The target is a Pasteurellaceae protein annotated as bacteriophage lambda NinG, possibly a single domain of it: MAKYTIKHICGHTQVHQIYGTNSHGERDNKQEWLANQICYECYKAQQQAERDAKNAESAKANAEAHLPTLTGTPKQIAWAETIRAEKIKKLNEILGRIEALKAKRALTEVELEQDTKLQAFATTYKNEDSAARWIDLRDHSVESLLNECIK

The starting design is a 73-residue minibinder: SDEELEREAEELIARYKSASPEEKEKIKAEIIRVLREMKANGVSEETLEKYLIEASSLGIINLFELIEIVYIQ

In silico complex, binder last:
Amino acid sequence: MAKYTIKHICGHTQVHQIYGTNSHGERDNKQEWLANQICYECYKAQQQAERDAKNAESAKANAEAHLPTLTGTPKQIAWAETIRAEKIKKLNEILGRIEALKAKRALTEVELEQDTKLQAFATTYKNEDSAARWIDLRDHSVESLLNECIK
Amino acid sequence: SDEELEREAEELIARYKSASPEEKEKIKAEIIRVLREMKANGVSEETLEKYLIEASSLGIINLFELIEIVYIQ
């Protein structure tokens, strides 16, 4: 192994320890590959910027859909907006399939009762305004909640 | 064949009506499997709808399970 001082394409310079043999230029090839990457700090900053942009886009979409303003810390709210946007998108896809069915045929009496429950669930779900609650919901699929609703 | 799937669905639905609660869950899973096979094998939309309405009316499948069968990818 050897230590290499590498200037990354972002302009930052970092020392890297590269292991292995160099009998066929393996370490030299790795050094060149690293130099064509952004440094780790720039990579982390890029990842954070992408997350922030997604959260801002989600917040805009939720506001345009007239969902309630979330309560919580600024970081909780930012993350919760993306969770909420994704959950509501899935809910609307499922409700849309039900509306498409209703356009094709009348619902049976049992189906009408279930549709009423699903609509009431959707209203309550969309009115949730706690960022902490949306974060808690991240691991609970919309599908599982809907199944519980009409079980 | 399509006729075999229909016969199987009718038999499963009939068994469901008289089954214990524990057996009902197993038979329900088989009914869903047969309905998915009908969809996949291109059984006519009219025929599939007949069995979906029957299963739904009897409370065998719920509306969410029904739309998952109709809109299978």

The site is mostly helical. It offers hydrophobic side chains, including Ile94, Ile98, Leu101, Leu118, Leu146 and Ile150, among polar ones such as Arg97, Lys104, Arg105, Glu111, Gln114 and Asn147. The binder meets it with helices 3 and 4 and the loop between them. Below, residues numbered up to 73 are the binder's, higher numbers are the target's, and the parent sequence is the best design so far. All structures and effects on binding are a model's informed guesses, with nothing measured.

## Positions 45, 53 and 73

What follows from changing glutamate 45 to arginine, isoleucine 53 to glutamine and glutamine 73 to methionine? The variant is predicted to bind much more weakly. Gln53 still lies against the target's Arg105, and position 73 makes no lasting contact either way. Arg45 loses the salt bridge to Lys104 and brings a like charge, making it the likeliest culprit.

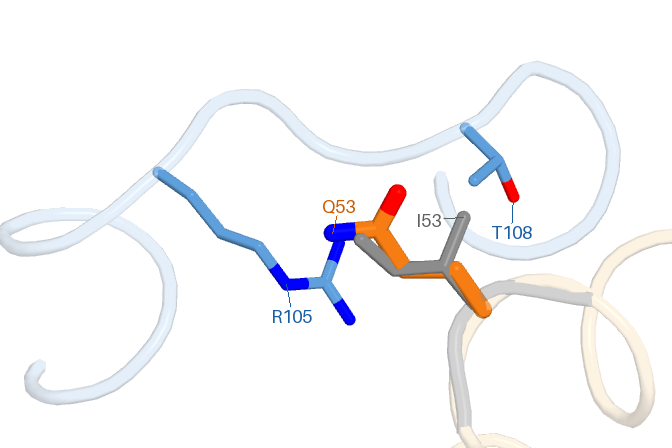
Isoleucine 53 to glutamine near Arg105 and Thr108, with the old side chain gray, the new one orange and target residues blue. Only one of the repeated predictions is pictured each time, with dashes for its possible hydrogen bonds; the text goes by what most predictions agree on, which may be fewer bonds.

## Positions 49, 62 and 64

How does the binder take glutamate 49 to asparagine, asparagine 62 to histidine and phenylalanine 64 to tyrosine? Together they are predicted to impair binding. Asn49 gives up the salt bridge to Arg105, His62 hydrogen-bonds to Gln114 instead of Asn147, and Tyr64 also leaves Asn147. Any of these could contribute.

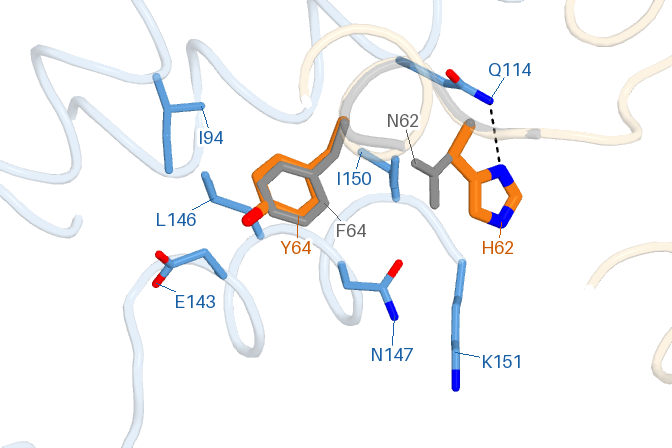
Phenylalanine 64 to tyrosine and asparagine 62 to histidine, with Ile94, Gln114, Asn147 and Ile150.

## Positions 49, 53 and 64

What about glutamate 49 to tyrosine, isoleucine 53 to alanine and phenylalanine 64 to leucine? These edits are expected to enhance affinity, and the variant becomes the parent sequence. Tyr49 trades a salt bridge for packing against Leu101, Lys104 and Arg105, while Ala53 only grazes the target. Leu64 shifts from Ile94 and Glu143 toward Leu118, Leu146 and Ile150, plausibly a better hydrophobic fit, although Asn62 loses its hydrogen bond to Asn147.

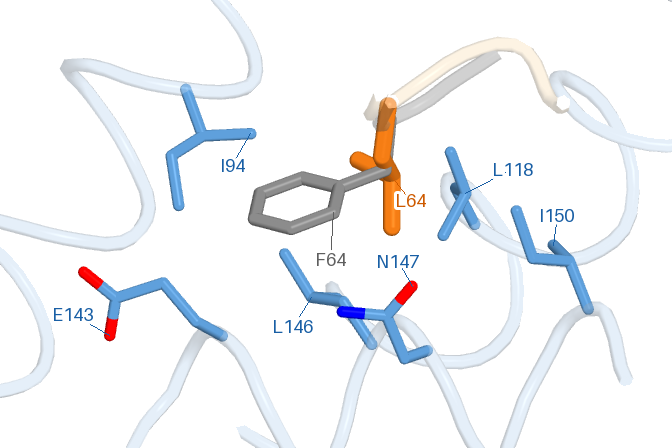
Phenylalanine 64 to leucine among Leu118, Leu146, Asn147 and Ile150.

## Positions 29, 49 and 56

Does it matter if we change alanine 29 to glutamate, tyrosine 49 to glutamine and serine 56 to alanine? The set is predicted to be harmless, but brings no gain and is left behind. Position 29 stays off the interface. Gln49 hydrogen-bonds to Arg105, while Ala56 still touches Glu111 without serine's hydrogen bond.

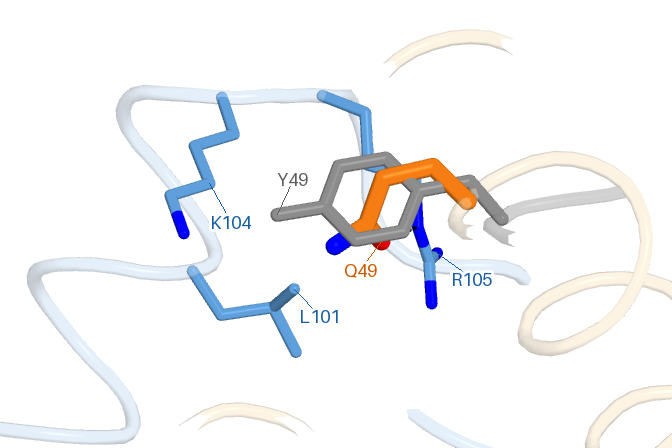
Tyrosine 49 to glutamine beside Leu101, Lys104 and Arg105.

## Positions 45, 56 and 63

What comes of glutamate 45 to arginine, serine 56 to tryptophan and leucine 63 to alanine? The combination is predicted to be very harmful, and the model cannot place the binder reliably. In the parent sequence, Glu45 pairs with Lys104, Ser56 bonds to Glu111, and Leu63 nestles among Ile98, Glu111, Gln114 and Asp115. Charge reversal, crowding or lost packing could each be responsible.

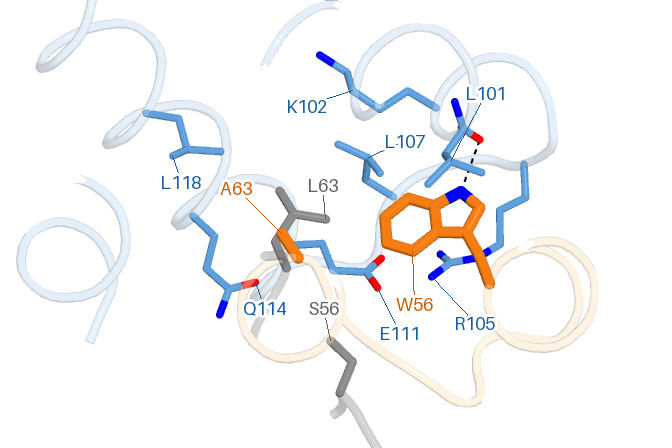
Leucine 63 to alanine and serine 56 to tryptophan, with Leu101, Arg105, Glu111 and Gln114.

## Position 63

What does leucine 63 to valine do alone? Predicted binding is about the same, so leucine stays. Valine's side chain no longer reaches Gln114 or Asp115, but it keeps Ile98, Glu111 and the backbone hydrogen bond to Gln114, which apparently suffice.

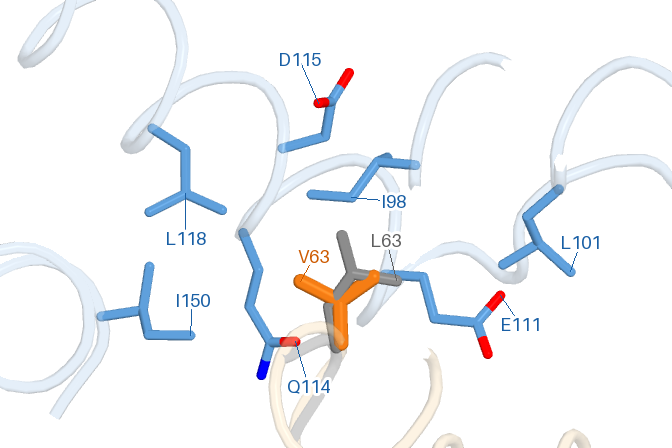
Leucine 63 to valine near Ile98, Glu111, Gln114 and Asp115.

## Position 64

And leucine 64 to alanine? This edit is expected to reduce affinity sharply. Alanine loses Leu118 and only brushes Leu146, Asn147 and Ile150, probably leaving the hydrophobic patch underfilled. The Asn62 hydrogen bond to Asn147 returns without rescuing the variant.

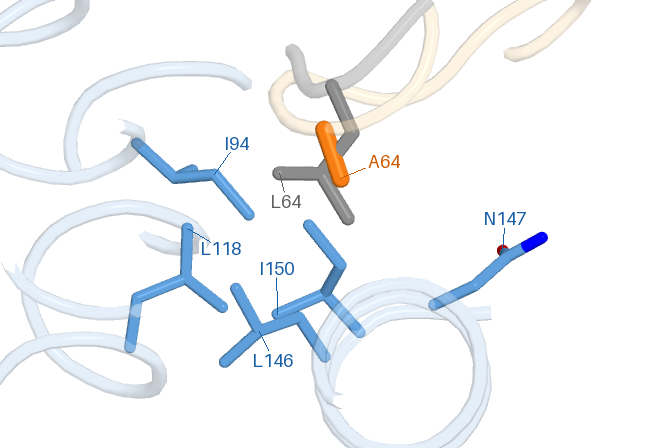
Leucine 64 to alanine facing Leu118, Leu146 and Ile150.

## Positions 49, 53 and 67

How do tyrosine 49 to leucine, alanine 53 to lysine and isoleucine 67 to leucine fare? They are predicted to leave binding essentially unchanged and are not kept. Leu49 retains only Lys104, and Leu67 holds Arg97 and Ile98 but not Ile94. Lys53 reaches Arg105 and Thr108, perhaps offsetting those losses.

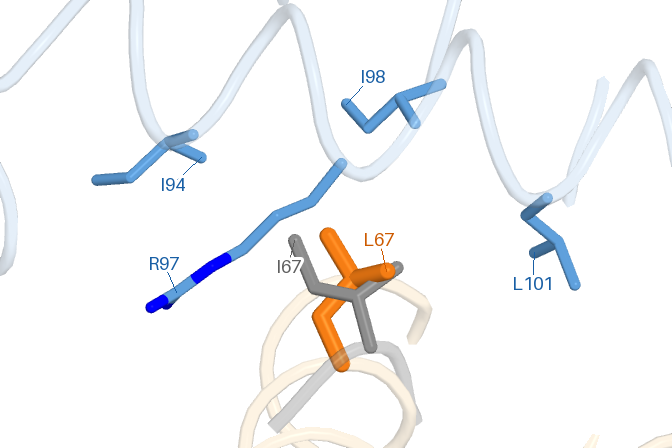
Isoleucine 67 to leucine beside Ile94, Arg97 and Ile98.

## Position 66

What happens with leucine 66 to alanine? The edit is predicted to be harmless, with no benefit to carry forward. Ala66 leaves the target's Leu101, but the binder's Ile67 picks up that contact, which may compensate.

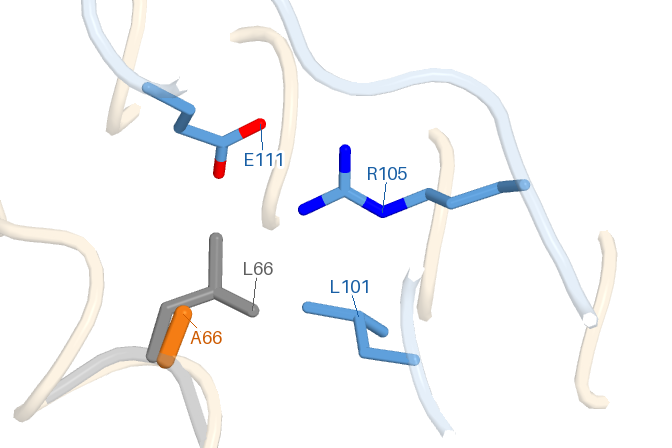
Leucine 66 to alanine near Leu101, Arg105 and Glu111.

## Position 71

What is the effect of tyrosine 71 to phenylalanine? The variant is predicted to bind more tightly and becomes the parent sequence. Removing the hydroxyl sacrifices a hydrogen bond to the backbone of Leu101, while the ring rests on Arg97 and Ala100. That bond may not repay the cost of stripping water from the hydroxyl, though the contacts alone do not settle this.

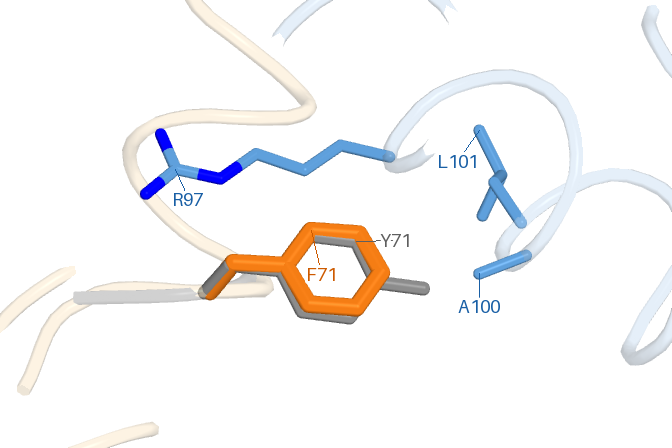
Tyrosine 71 to phenylalanine beside Arg97, Ala100 and Leu101.

## Positions 49, 53 and 71

What if we combine tyrosine 49 to glutamate, alanine 53 to tryptophan and phenylalanine 71 to tyrosine? Affinity is expected to fall. Glu49 only skims Arg105, without its original salt bridge, and Trp53 leans on Arg105 and Thr108. Tyr71 regains its bond to Leu101, but reverses a favorable edit and probably shares the blame.

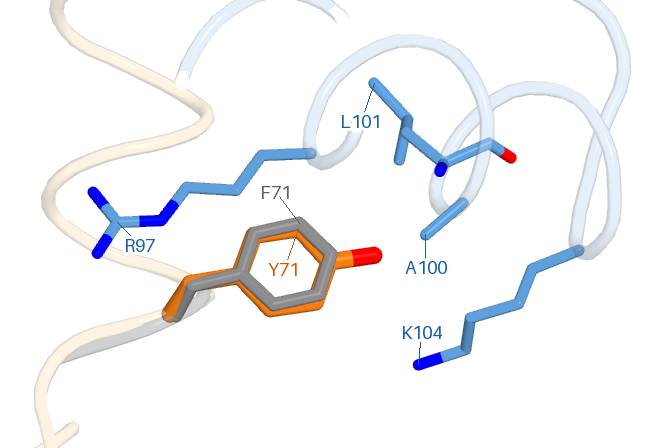
Phenylalanine 71 to tyrosine with Arg97, Ala100, Leu101 and Lys104.

## Positions 32, 49 and 57

Do isoleucine 32 to leucine, tyrosine 49 to glutamine and serine 57 to alanine shift the balance? Little change in binding is predicted, and the parent sequence stands. Position 32 is off the interface and 57 is at its fringe, near Val110. Gln49 bonds to Arg105 and leaves Lys104, which the binder's Val70 and Phe71 now touch.

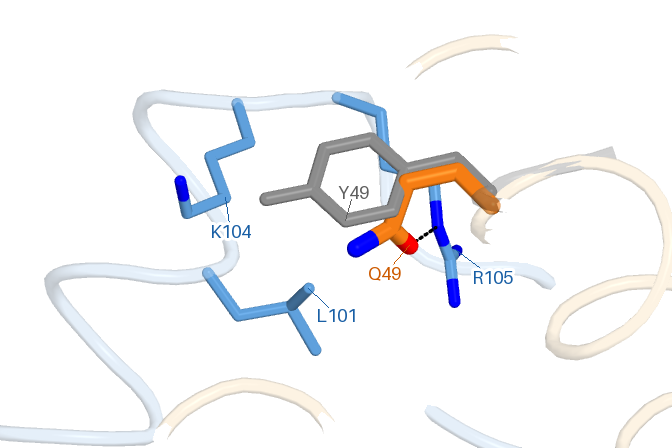
Tyrosine 49 to glutamine near Leu101, Lys104 and Arg105.

## Positions 45, 57 and 67

Where do glutamate 45 to glycine, serine 57 to lysine and isoleucine 67 to phenylalanine lead? They are predicted to impair binding severely. Glycine removes the Lys104 salt bridge and may loosen helix 3. Lys57 remains peripheral, while the bulkier Phe67 exchanges Ile94 for Leu101. Their separate effects are unknown.

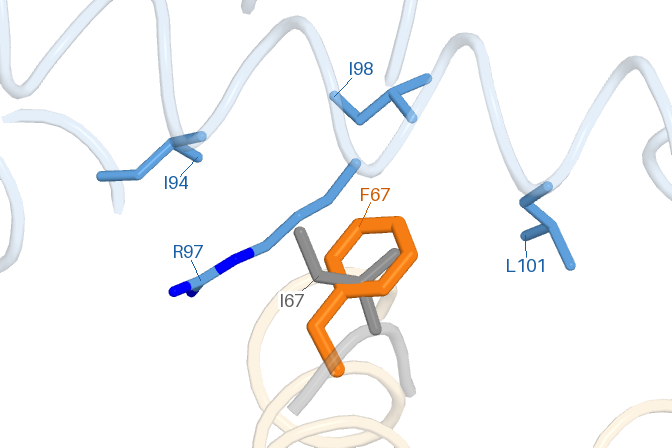
Isoleucine 67 to phenylalanine among Ile94, Arg97, Ile98 and Leu101.

## Position 49

What does tyrosine 49 to glutamine do by itself? It is predicted to be neutral, so tyrosine remains. Glutamine hydrogen-bonds to Arg105, and Val70 and Phe71 again take over contact with Lys104. Polar bonding and aromatic packing seem to serve about equally here.

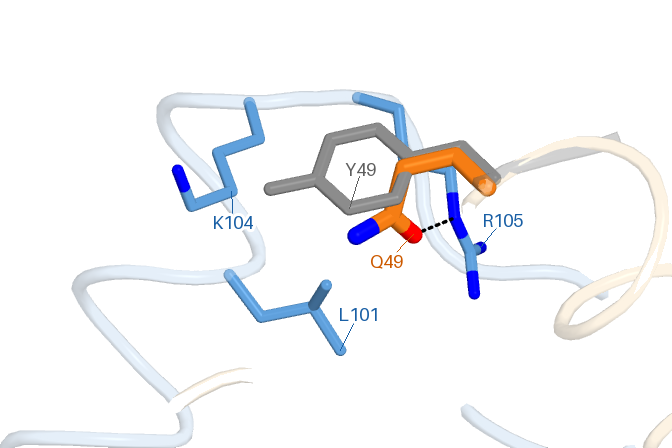
Tyrosine 49 to glutamine facing Lys104 and Arg105.

## Positions 63, 67 and 71

How about leucine 63 to methionine, isoleucine 67 to valine and phenylalanine 71 to methionine? This variant is predicted to bind more weakly. Met63 extends to Leu107 and Leu118, while the binder's Leu64 loses Leu118, suggesting competition for that space. Val67 also drops Ile94, and Met71 drops Ala100.

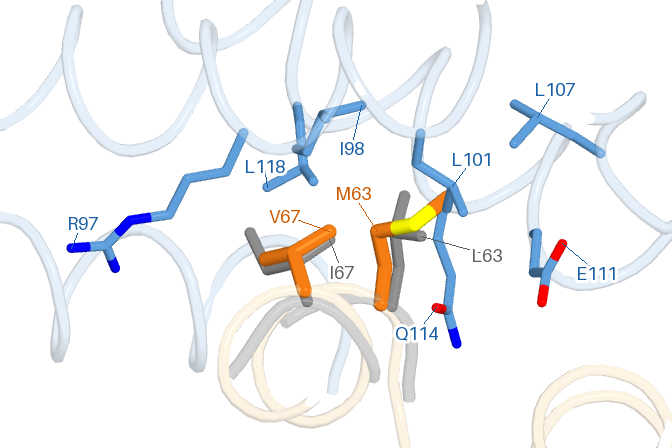
Leucine 63 to methionine and isoleucine 67 to valine, with Arg97, Ile98, Leu107 and Leu118.

## Positions 64, 67 and 71

What results from leucine 64 to arginine, isoleucine 67 to valine and phenylalanine 71 to tyrosine? The edits are expected to reduce affinity. Arg64 hydrogen-bonds to Asn147 but abandons Leu118 and Ile150, and Val67 swaps Ile94 for Leu101. Tyr71 and Asn62 regain their hydrogen bonds, which seemingly cannot make up for the altered packing.

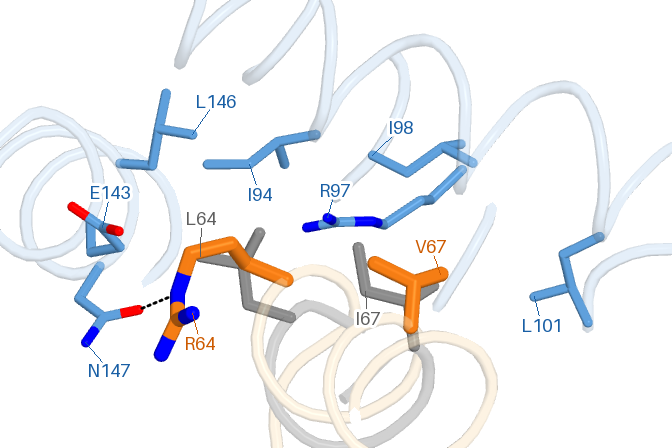
Leucine 64 to arginine and isoleucine 67 to valine, with Ile94, Ile98, Glu143 and Asn147.

## Position 64 again

What does leucine 64 to phenylalanine, the starting residue, do here? It is predicted to be very harmful. The ring lies toward Ile94 and Glu143, missing Leu118 and Ile150. With both alanine and phenylalanine faring badly, leucine's shape appears to matter, and it probably drove much of the gain when it was introduced.

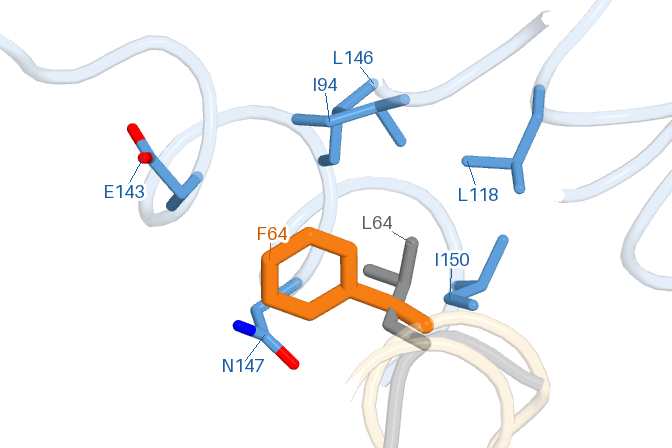
Leucine 64 to phenylalanine among Ile94, Leu118, Glu143 and Ile150.

## Position 66 again

How does leucine 66 to tyrosine turn out? Weaker binding is predicted. Tyr66 still touches Leu101, but Glu45 loses its salt bridge and Tyr49 loses Lys104 and Arg105. Since alanine was tolerated, the larger ring may be pushing helix 3 away from the target.

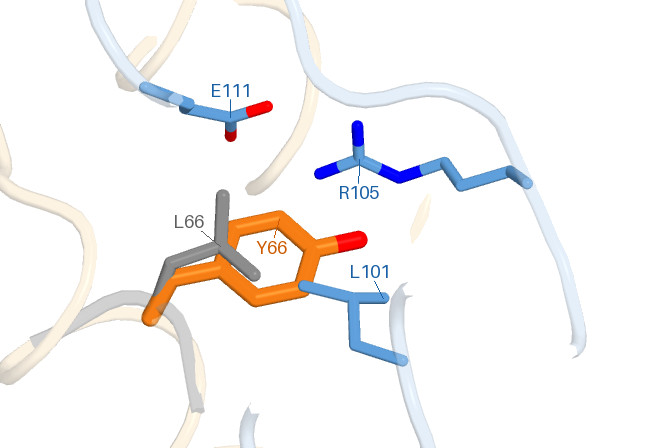
Leucine 66 to tyrosine beside Leu101, Arg105 and Glu111.

## Positions 57, 62 and 63

What of serine 57 to alanine, asparagine 62 to methionine and leucine 63 to lysine? They are predicted to impair binding greatly, and no trustworthy pose emerges. Ala57 was tolerated earlier, pointing to the other edits. Lys63 would put a charge where leucine meets Ile98, and Met62 alters the loop beside Ile150.

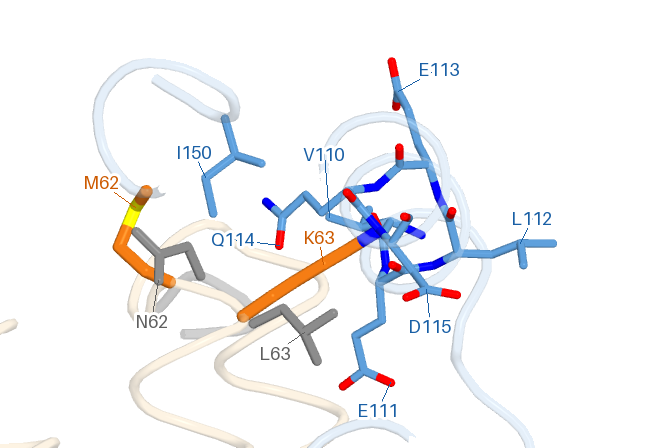
Leucine 63 to lysine and asparagine 62 to methionine, overlaid on the parent's pose near Glu111, Gln114, Asp115 and Ile150.

## What this target wants

The best design overall carries Tyr49, Ala53, Leu64 and Phe71, and is predicted to bind more tightly than the start, with a confidently modelled interface: SDEELEREAEELIARYKSASPEEKEKIKAEIIRVLREMKANGVSEETLYKYLAEASSLGIINLLELIEIVFIQ

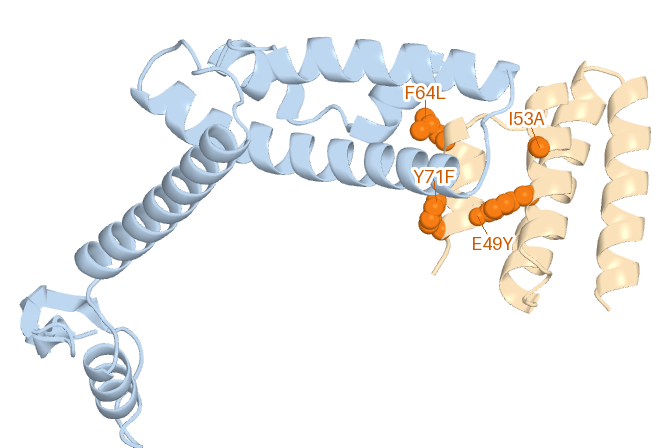
The final complex, with the target pale blue, the binder pale orange and side chains that differ from the start as orange spheres.

The predictions favor a well-fitted hydrophobic face on helix 4. The clearest preferences are leucine at 64, against the target's Leu118, Leu146 and Ile150, and phenylalanine over tyrosine at 71, against Arg97 and Ala100. Leucine or valine suits 63, and isoleucine or leucine suits 67, both beside Ile98. On helix 3, Glu45 opposite Lys104 looks worth keeping, though it was never changed alone. Position 49 accepts tyrosine or glutamine, and 53, 56 and 57 appear to allow some variation.

The predictions argue against alanine or phenylalanine at 64, tyrosine at 66 and, less certainly, positive charge at 45, 63 or 64. They also caution against giving up hydrophobic fit for an extra hydrogen bond.